The target is the F subunit of a vacuolar H+-transporting two-sector ATPase from Nitrosomonadales: MIAVQKFTPLTAPARMIALGSAALMEGFELIGFETIADPTPEMLESLFQELMRKQQAALVVIEQSLAQNPGRHLLRAQREAGRIVITEIPELHLSGSYHSRVEALVQSVLGASALEAQE

The starting binder is a nanobody (VHH): QVQLVESGGGSVQAGGSLRLSCAASGSIFSLYSMGWYRQAPGKQRELVAAINRNGKTLYADFVKGRFTISRDNAKNTVYLQMNSLKPEDTAVYYCKALRVLLGPDPRLRIYWGQGTQVTVSS

In silico complex, binder last:
Amino acid sequence: MIAVQKFTPLTAPARMIALGSAALMEGFELIGFETIADPTPEMLESLFQELMRKQQAALVVIEQSLAQNPGRHLLRAQREAGRIVITEIPELHLSGSYHSRVEALVQSVLGASALEAQE
Amino acid sequence: QVQLVESGGGSVQAGGSLRLSCAASGSIFSLYSMGWYRQAPGKQRELVAAINRNGKTLYADFVKGRFTISRDNAKNTVYLQMNSLKPEDTAVYYCKALRVLLGPDPRLRIYWGQGTQVTVSS
């Protein structure tokens, strides 16, 4: 008899988290992402540590500049297959409205997600 | 399915006020981000104001201080209070609902209303 590992169902919806410049985060916030604008390395590490410790499902979108020198919790989250999906996005320096560009970017990122559907 | 029905449009003199309403069907309205867009003849549709599921708002630069977006989740309704109207505000105003769905087929779910005409005369 294989030991039965009890699977606890997720009791909260998967989180959608965006990390990057304040201008870009305004668009992500409108779509419904939790956002952290211009996070420090310490804030990034605390976020990923908490997500892993609490076994939280999350789609995390992070600007490439913030992921250049990842700390150990971000690296661990990137290497582990699981409930945290991390997608890097480029810095956006284009003029014009970020909100429509963010919608298109989110649609392209969603094709890589395997998270549980939210109700 | 979400269906959106706008109301409250009409004609008003410059300096006047209108209140637009957008009633959504009775599904899980509180999970949607809501917005108002407008399109004048010969122009592209543009954001006017948006409010996310947590009540945070964004306004286009051209409407700052004159318009207020709000939502009432108990009534499945989003509002746009438009004060100090100018002739350049003349347009069809559209309600938009948006939600990210996560799961085996993740996607943006976007719904648009049919629009309501706002005409501001000099």

The site combines hydrophobic and acidic surfaces. The binder's CDR2 lies against target Glu26, Glu29 and Leu30, while its framework touches target His99. CDR3 covers target Met16, Ile31, Val106 and Leu110 and forms a salt bridge with target Glu103. A target loop running from Phe7 to Pro13 lies alongside.

Every structure and every verdict on binding here is a computed prediction, not a measurement. Residues are numbered sequentially along each chain, not by an antibody scheme. Each trial alters the template, meaning the best design so far, and is compared with it.

## Trial 1: CDR3 substitutions

Leu98Tyr/Val100Tyr/Leu102Tyr/Arg107Leu ranks worse than the starting template. Originally, Leu98 rests on target Ile31 and Glu103, Val100 and Leu102 share target Met16, and Arg107 only grazes the surface. The variant cannot be placed reliably, so its contacts are unknown. The bulky tyrosines may crowd this patch, but no single change can be blamed.

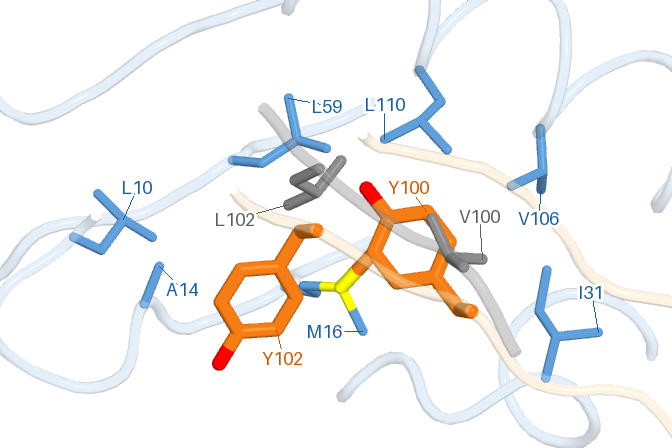
Leu102Tyr and Val100Tyr near target Met16, Ile31 and Leu110, with old side chains gray, new ones orange and target residues blue. Throughout, dashed lines are the polar contacts of just the one model drawn; a bond that most other predictions lack is treated as absent in the text.

## Trial 2: Across the CDRs

Ser33Thr/Leu58Asn/Arg99Val/Pro106Ala is expected to hurt binding. In the template, Ser33 hydrogen-bonds to the backbone of target Leu30, Leu58 lies against target Glu26 and Leu30, and Pro106 meets target Leu110. Arg99 has no consistent partner. No dependable arrangement emerges for the variant, perhaps because Asn58 and Ala106 offer less nonpolar surface.

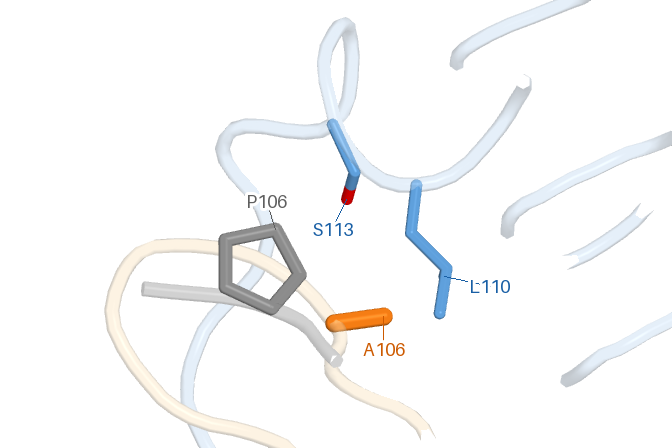
Pro106Ala, overlaid on the template's pose, beside target Leu110 and Ser113.

## Trial 3: Position 96

Lys96Asn is predicted to destabilize the complex. This CDR3 lysine forms a salt bridge with target Glu103, and without it the binder's placement is uncertain. Asparagine is shorter and neutral, so loss of the charge pair is the likely cause.

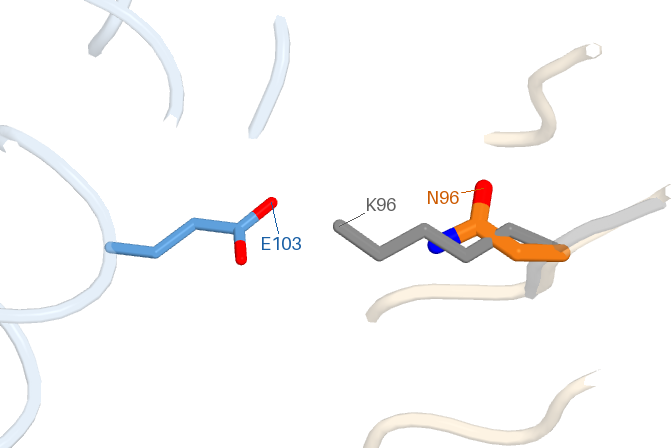
Lys96Asn and target Glu103, with the variant laid onto the template's pose.

## Trial 4: Positions 53 and 102

Arg53Phe/Leu102Phe outperforms the template in silico and replaces it. In CDR2, Arg53 has no steady partner, whereas Phe53 lies against target Gly32. In CDR3, Phe102 keeps leucine's contacts with target Ala14 and Met16, gives up Leu115, and reaches the target loop at Leu10, Ala12 and Pro13.

The binder also shifts, so that target Leu10 gains a backbone-to-backbone hydrogen bond with binder Gly103 and packing from binder Pro106. Flat rings plausibly suit these nonpolar surfaces, though the two changes share the credit.

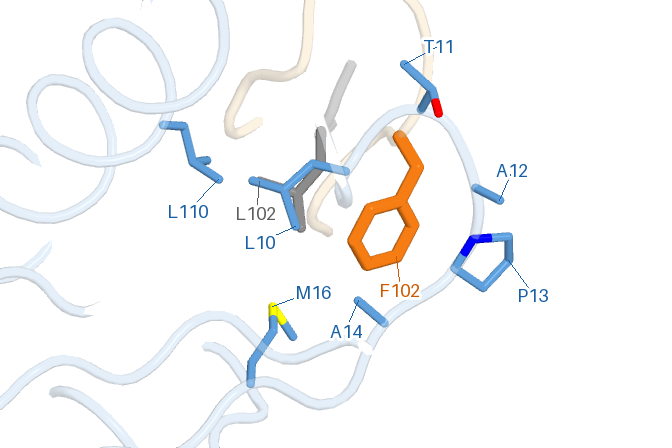
Leu102Phe among target Leu10, Ala12, Pro13, Ala14 and Met16.

## Trial 5: Position 103

Gly103Phe ranks far worse. The glycine makes CDR3's new backbone hydrogen bond to target Leu10, and the variant has no well-defined binding mode. Lacking a side chain, glycine probably allows a close approach or a backbone turn that phenylalanine cannot.

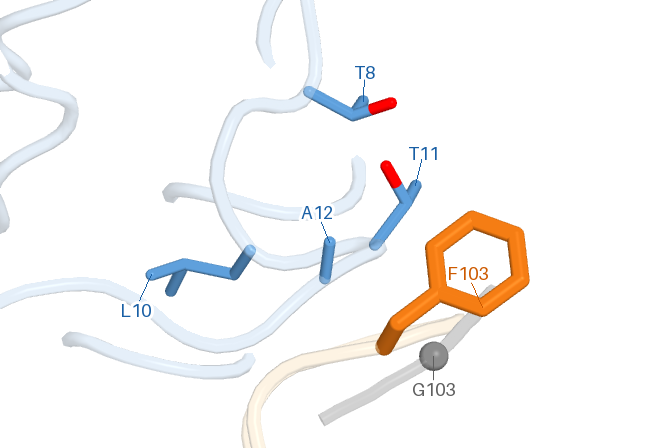
Gly103Phe, superimposed on the template's pose, near target Thr8, Leu10, Thr11 and Ala12.

## Trial 6: Positions 102 and 108

Phe102Leu/Leu108Val is predicted to destabilize the complex severely. Phe102 covers the target loop and Met16, while Leu108 nestles among target Ile31, Glu103, Val106 and Gln107. The variant's contacts are uncertain, but shrinking both side chains may loosen CDR3 at separate anchor points.

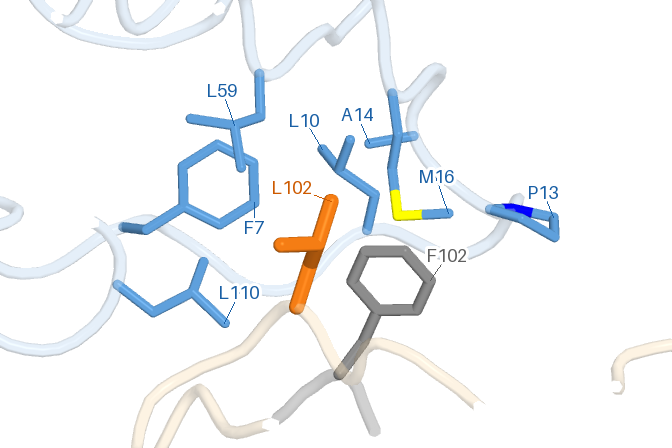
Phe102Leu with target Leu10, Pro13, Met16 and Leu59.

## Trial 7: Position 58

Leu58Asn, now tested alone, underperforms badly in silico. The CDR2 leucine leans on target Glu26 and Leu30, and asparagine yields no convincing complex. A short polar amide is probably a poor cover for the target's leucine.

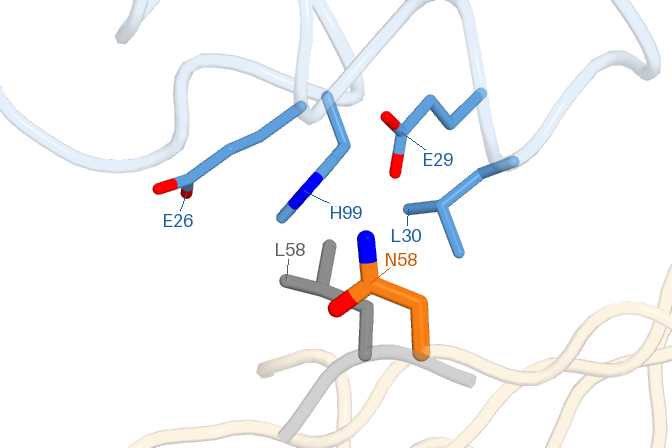
Leu58Asn near target Glu26, Glu29, Leu30 and His99.

## Trial 8: Positions 107 and 108

Arg107Gln/Leu108Ile is expected to hurt considerably. Arg107 only brushes the target, but Leu108 packs against target Ile31 and the helix around Val106, and its backbone hydrogen-bonds to target Gln107. The variant finds no reliable placement. Isoleucine branches closer to the backbone and may fit poorly, although the lost arginine charge could also matter.

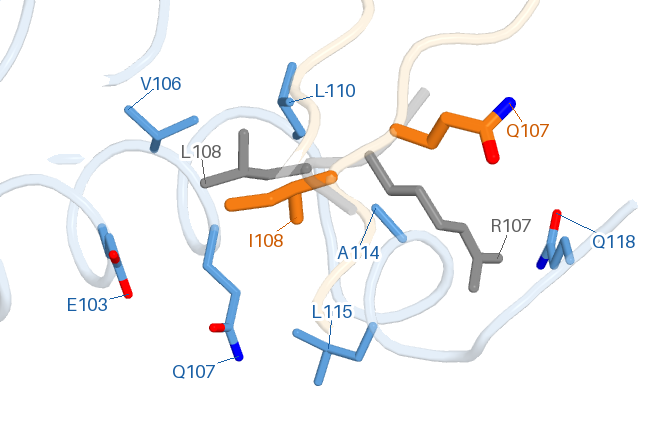
Leu108Ile and Arg107Gln beside target Glu103, Val106, Gln107 and Leu110.

## Trial 9: Position 102

With Phe102Ser, the design ranks far worse. The ring spans target Leu10, Ala12, Pro13, Ala14 and Met16, a nonpolar surface that small, polar serine presumably cannot cover. The new complex is too uncertain to show what remains.

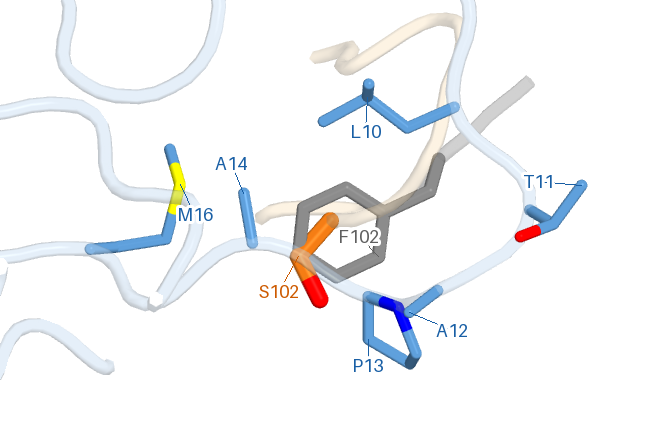
Phe102Ser against target Leu10, Ala12, Pro13 and Met16.

## Trial 10: Position 58

Leu58Lys is predicted to stabilize the complex and is carried forward. Like leucine, lysine packs against target Leu30, but it trades packing on target Glu26 for a salt bridge with Glu29. Elsewhere, binder Ser33 gains a hydrogen bond to the backbone of target Ile31, and binder Pro106 loses touch with target Ala114.

Compare this with asparagine at the same position. Lysine's long hydrocarbon stem seems to preserve the nonpolar contact, while its charged tip suits the acidic neighbors.

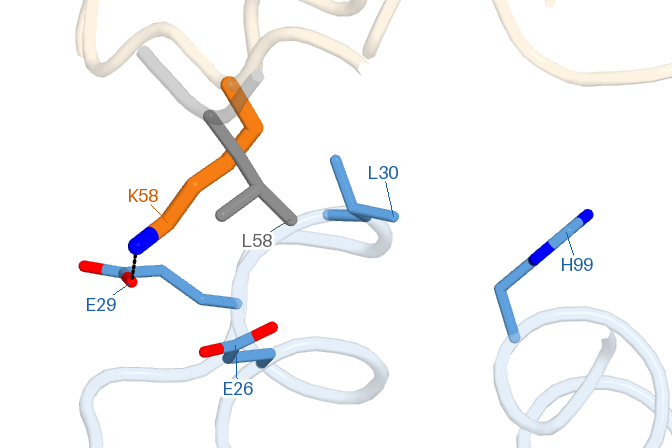
Leu58Lys with target Glu26, Glu29, Leu30 and His99.

## Trial 11: Position 53

Phe53Tyr underperforms the new template by a wide margin in silico. Phe53 sits against target Met16 and Gly32, whereas the tyrosine variant has no trustworthy pose. The added hydroxyl may be crowded or lack a hydrogen-bond partner, but the contacts do not establish why the penalty is so large.

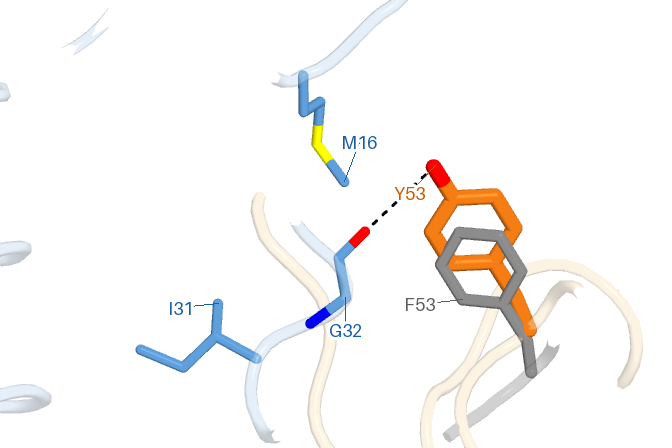
Phe53Tyr beside target Met16, Ile31 and Gly32.

## Trial 12: Positions 52 and 106

Asn52Ala/Pro106Ser is expected to hurt. In CDR2, Asn52 hydrogen-bonds to the backbone of target Glu29 and packs against Gly32, while alanine hardly reaches either. In CDR3, Ser106 retains proline's contact with target Leu110 but loses the one with Thr8. Either loss could account for the result.

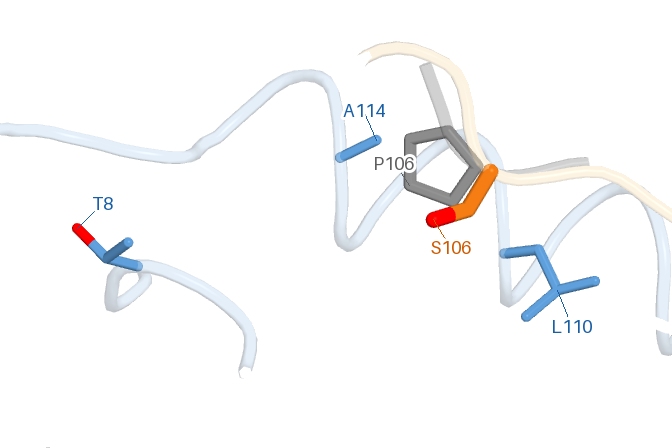
Pro106Ser near target Thr8, Leu110 and Ala114.

## Trial 13: Position 98

Leu98Asp is predicted to destabilize the complex greatly. This CDR3 leucine rests on target Ile31, and the variant cannot be positioned with confidence. Aspartate would put a negative charge beside that hydrophobic residue and near target Glu103, probably a mismatch with both.

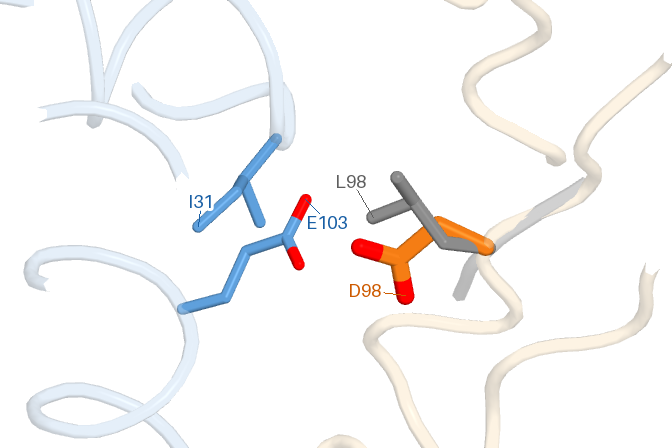
Leu98Asp, overlaid on the template's pose, with target Ile31 and Glu103.

## Trial 14: Position 54

Asn54Arg ranks better and joins the template. Asparagine only skims target Gly32, whereas arginine hydrogen-bonds to that residue's backbone and lies along target Glu34. Binder Leu108 also picks up contact with target Ile31. The longer side chain appears to give CDR2 useful reach, and its charge may suit the acidic surroundings even without a salt bridge.

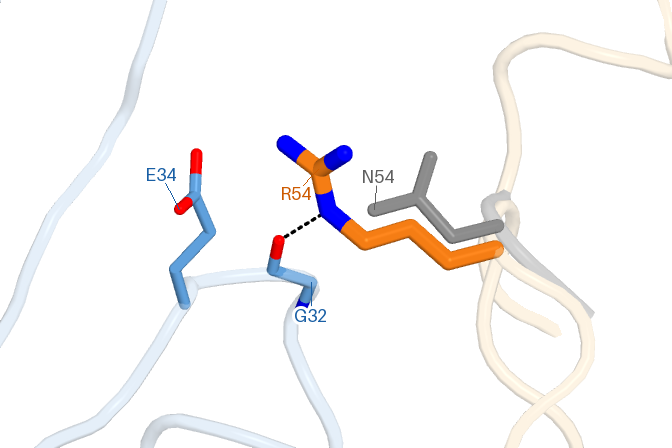
Asn54Arg beside target Gly32 and Glu34.

## Trial 15: Position 102

On the updated template, Phe102Ser is again expected to hurt substantially. Phenylalanine contacts target Ala12, Pro13 and Met16, but serine keeps only Met16, and the binder shifts. Binder Arg54, Val100 and Leu108 lose their packing on target Glu34, Leu110 and Ile31, respectively.

New contacts, from binder Leu98 to target Glu103 and binder Pro106 to target Leu59, do not compensate. The ring may therefore help to position the whole interface.

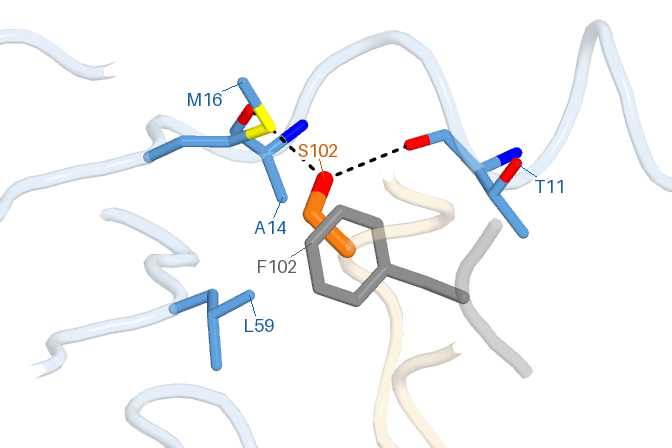
Phe102Ser near target Thr11, Ala14, Met16 and Leu59, with the old binder laid onto the new pose.

## Trial 16: Positions 52 and 102

Asn52Ser/Phe102Met ranks much worse. Ser52 touches target Leu30 in place of asparagine's hydrogen bond to target Glu29 and contact with Gly32. Met102 meets target Met16 and Leu59 but leaves Ala12 and Pro13. Binder Pro106 and Leu108 also lose target Leu110 and Ile31, respectively. A flexible hydrophobic chain may be no substitute for a ring, though the change at 52 clouds that reading.

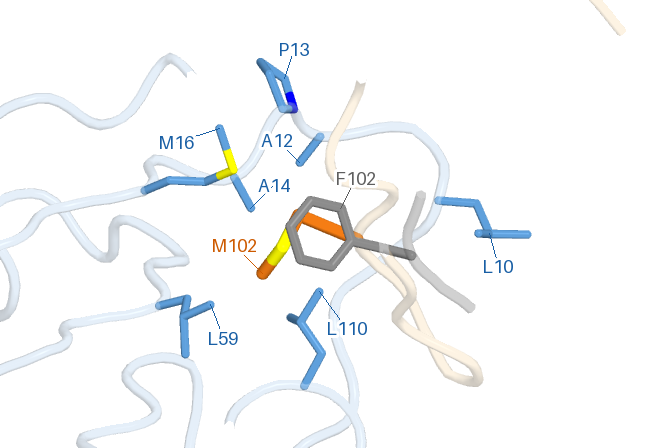
Phe102Met among target Ala12, Pro13, Met16 and Leu59.

## Trial 17: CDR1 and CDR3

Ile28Thr/Leu98Ile/Pro104Trp/Ile110Thr is expected to help, and the variant becomes the template. Pro104 makes no lasting contact, but Trp104 spreads over target Phe7, Thr8 and Pro9. Ile98 keeps leucine's contact with target Ile31 and adds Glu103. Binder position 28 still has no steady partner, and 110 remains marginal.

Elsewhere, binder Ser33 and Leu47 gain packing on target Ile31 and Leu30, respectively, and the backbone of binder Pro106 hydrogen-bonds to target Gln107. Tryptophan's broad coverage of the loop is an appealing explanation, but no variant isolates it.

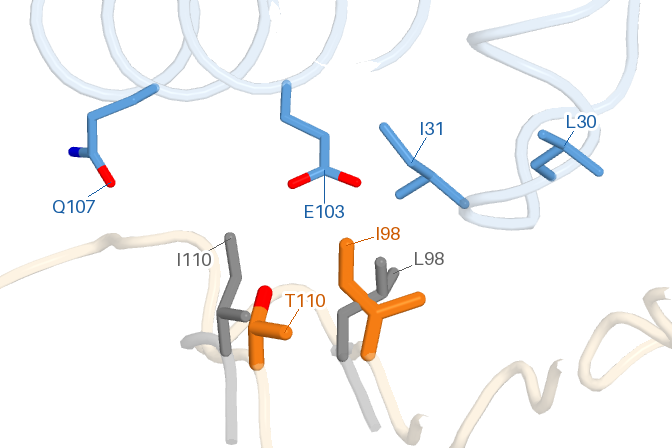
Leu98Ile and Ile110Thr with target Leu30, Ile31, Glu103 and Gln107.

## Trial 18: Positions 53 and 102

In silico, Phe53Gln/Phe102Leu underperforms heavily. Gln53 stays on target Gly32 and hydrogen-bonds to its backbone, but loses target Met16. Leu102 retains target Met16 and Leu59 while releasing the loop from Leu10 to Pro13.

Binder Arg54 gains a salt bridge with target Glu29, binder Ser33 moves its hydrogen bond from target Ile31 to Leu30, and binder Leu47 and Asn52 lose some packing. The added polar contacts apparently cannot repay the lost aromatic coverage.

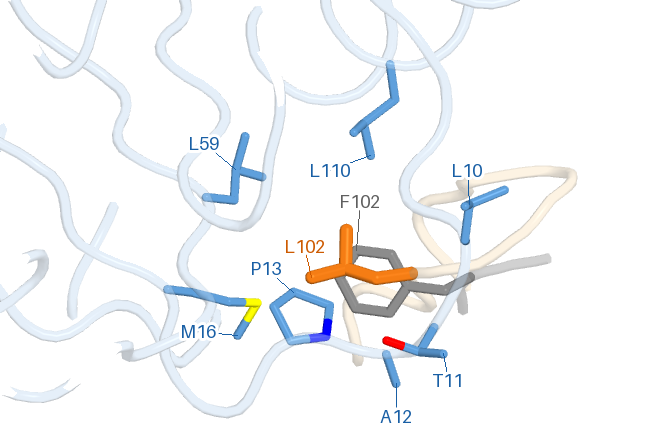
Phe102Leu beside target Leu10, Thr11, Ala12, Pro13, Met16 and Leu59.

## The resulting design

The best design comes from trial 17: QVQLVESGGGSVQAGGSLRLSCAASGSTFSLYSMGWYRQAPGKQRELVAAINFRGKTKYADFVKGRFTISRDNAKNTVYLQMNSLKPEDTAVYYCKAIRVLFGWDPRLRTYWGQGTQVTVSS

It carries Ile28Thr/Arg53Phe/Asn54Arg/Leu58Lys/Leu98Ile/Leu102Phe/Pro104Trp/Ile110Thr and ranks far better than the start. Its interface is predicted with moderate confidence.

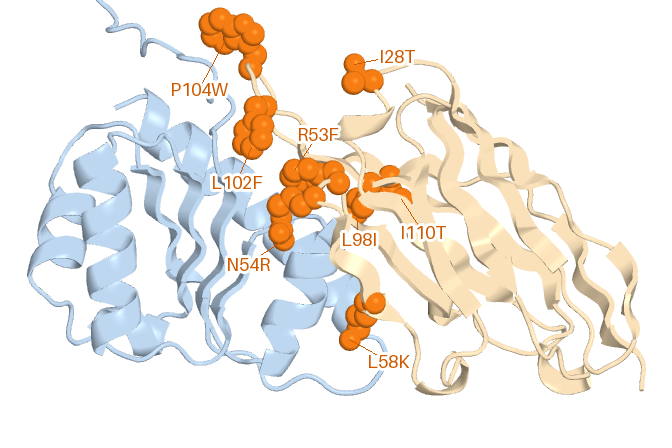
The whole final complex, with the target pale blue, the binder pale orange and side chains that differ from the start as orange spheres.

## What this target wants

In CDR3, the predictions favor broad nonpolar coverage of the target's Phe7 to Pro13 loop and Met16. Binder Phe102 has the strongest support, with Gly103 bonding to the loop's backbone and Trp104 plausibly extending the coverage. Aliphatic side chains at binder 98, 100 and 108, together with Pro106, cover the patch around target Ile31, Val106 and Leu110, while binder Lys96 pairs with target Glu103.

In CDR2, they favor phenylalanine at 53, hydrogen bonds from Asn52 and Arg54 to the target's backbone, and long basic side chains facing the acidic helix. In the final model, binder Lys56 pairs with target Glu29, and binder Lys58 with target Glu26 while still covering Leu30.

Single changes argue against serine at binder 102, a bulky residue at 103, an acid at 98, tyrosine at 53, and asparagine at 58 or 96. Combined changes also caution, less directly, against replacing Leu108, shortening Asn52 or exchanging the ring at 102 for leucine or methionine.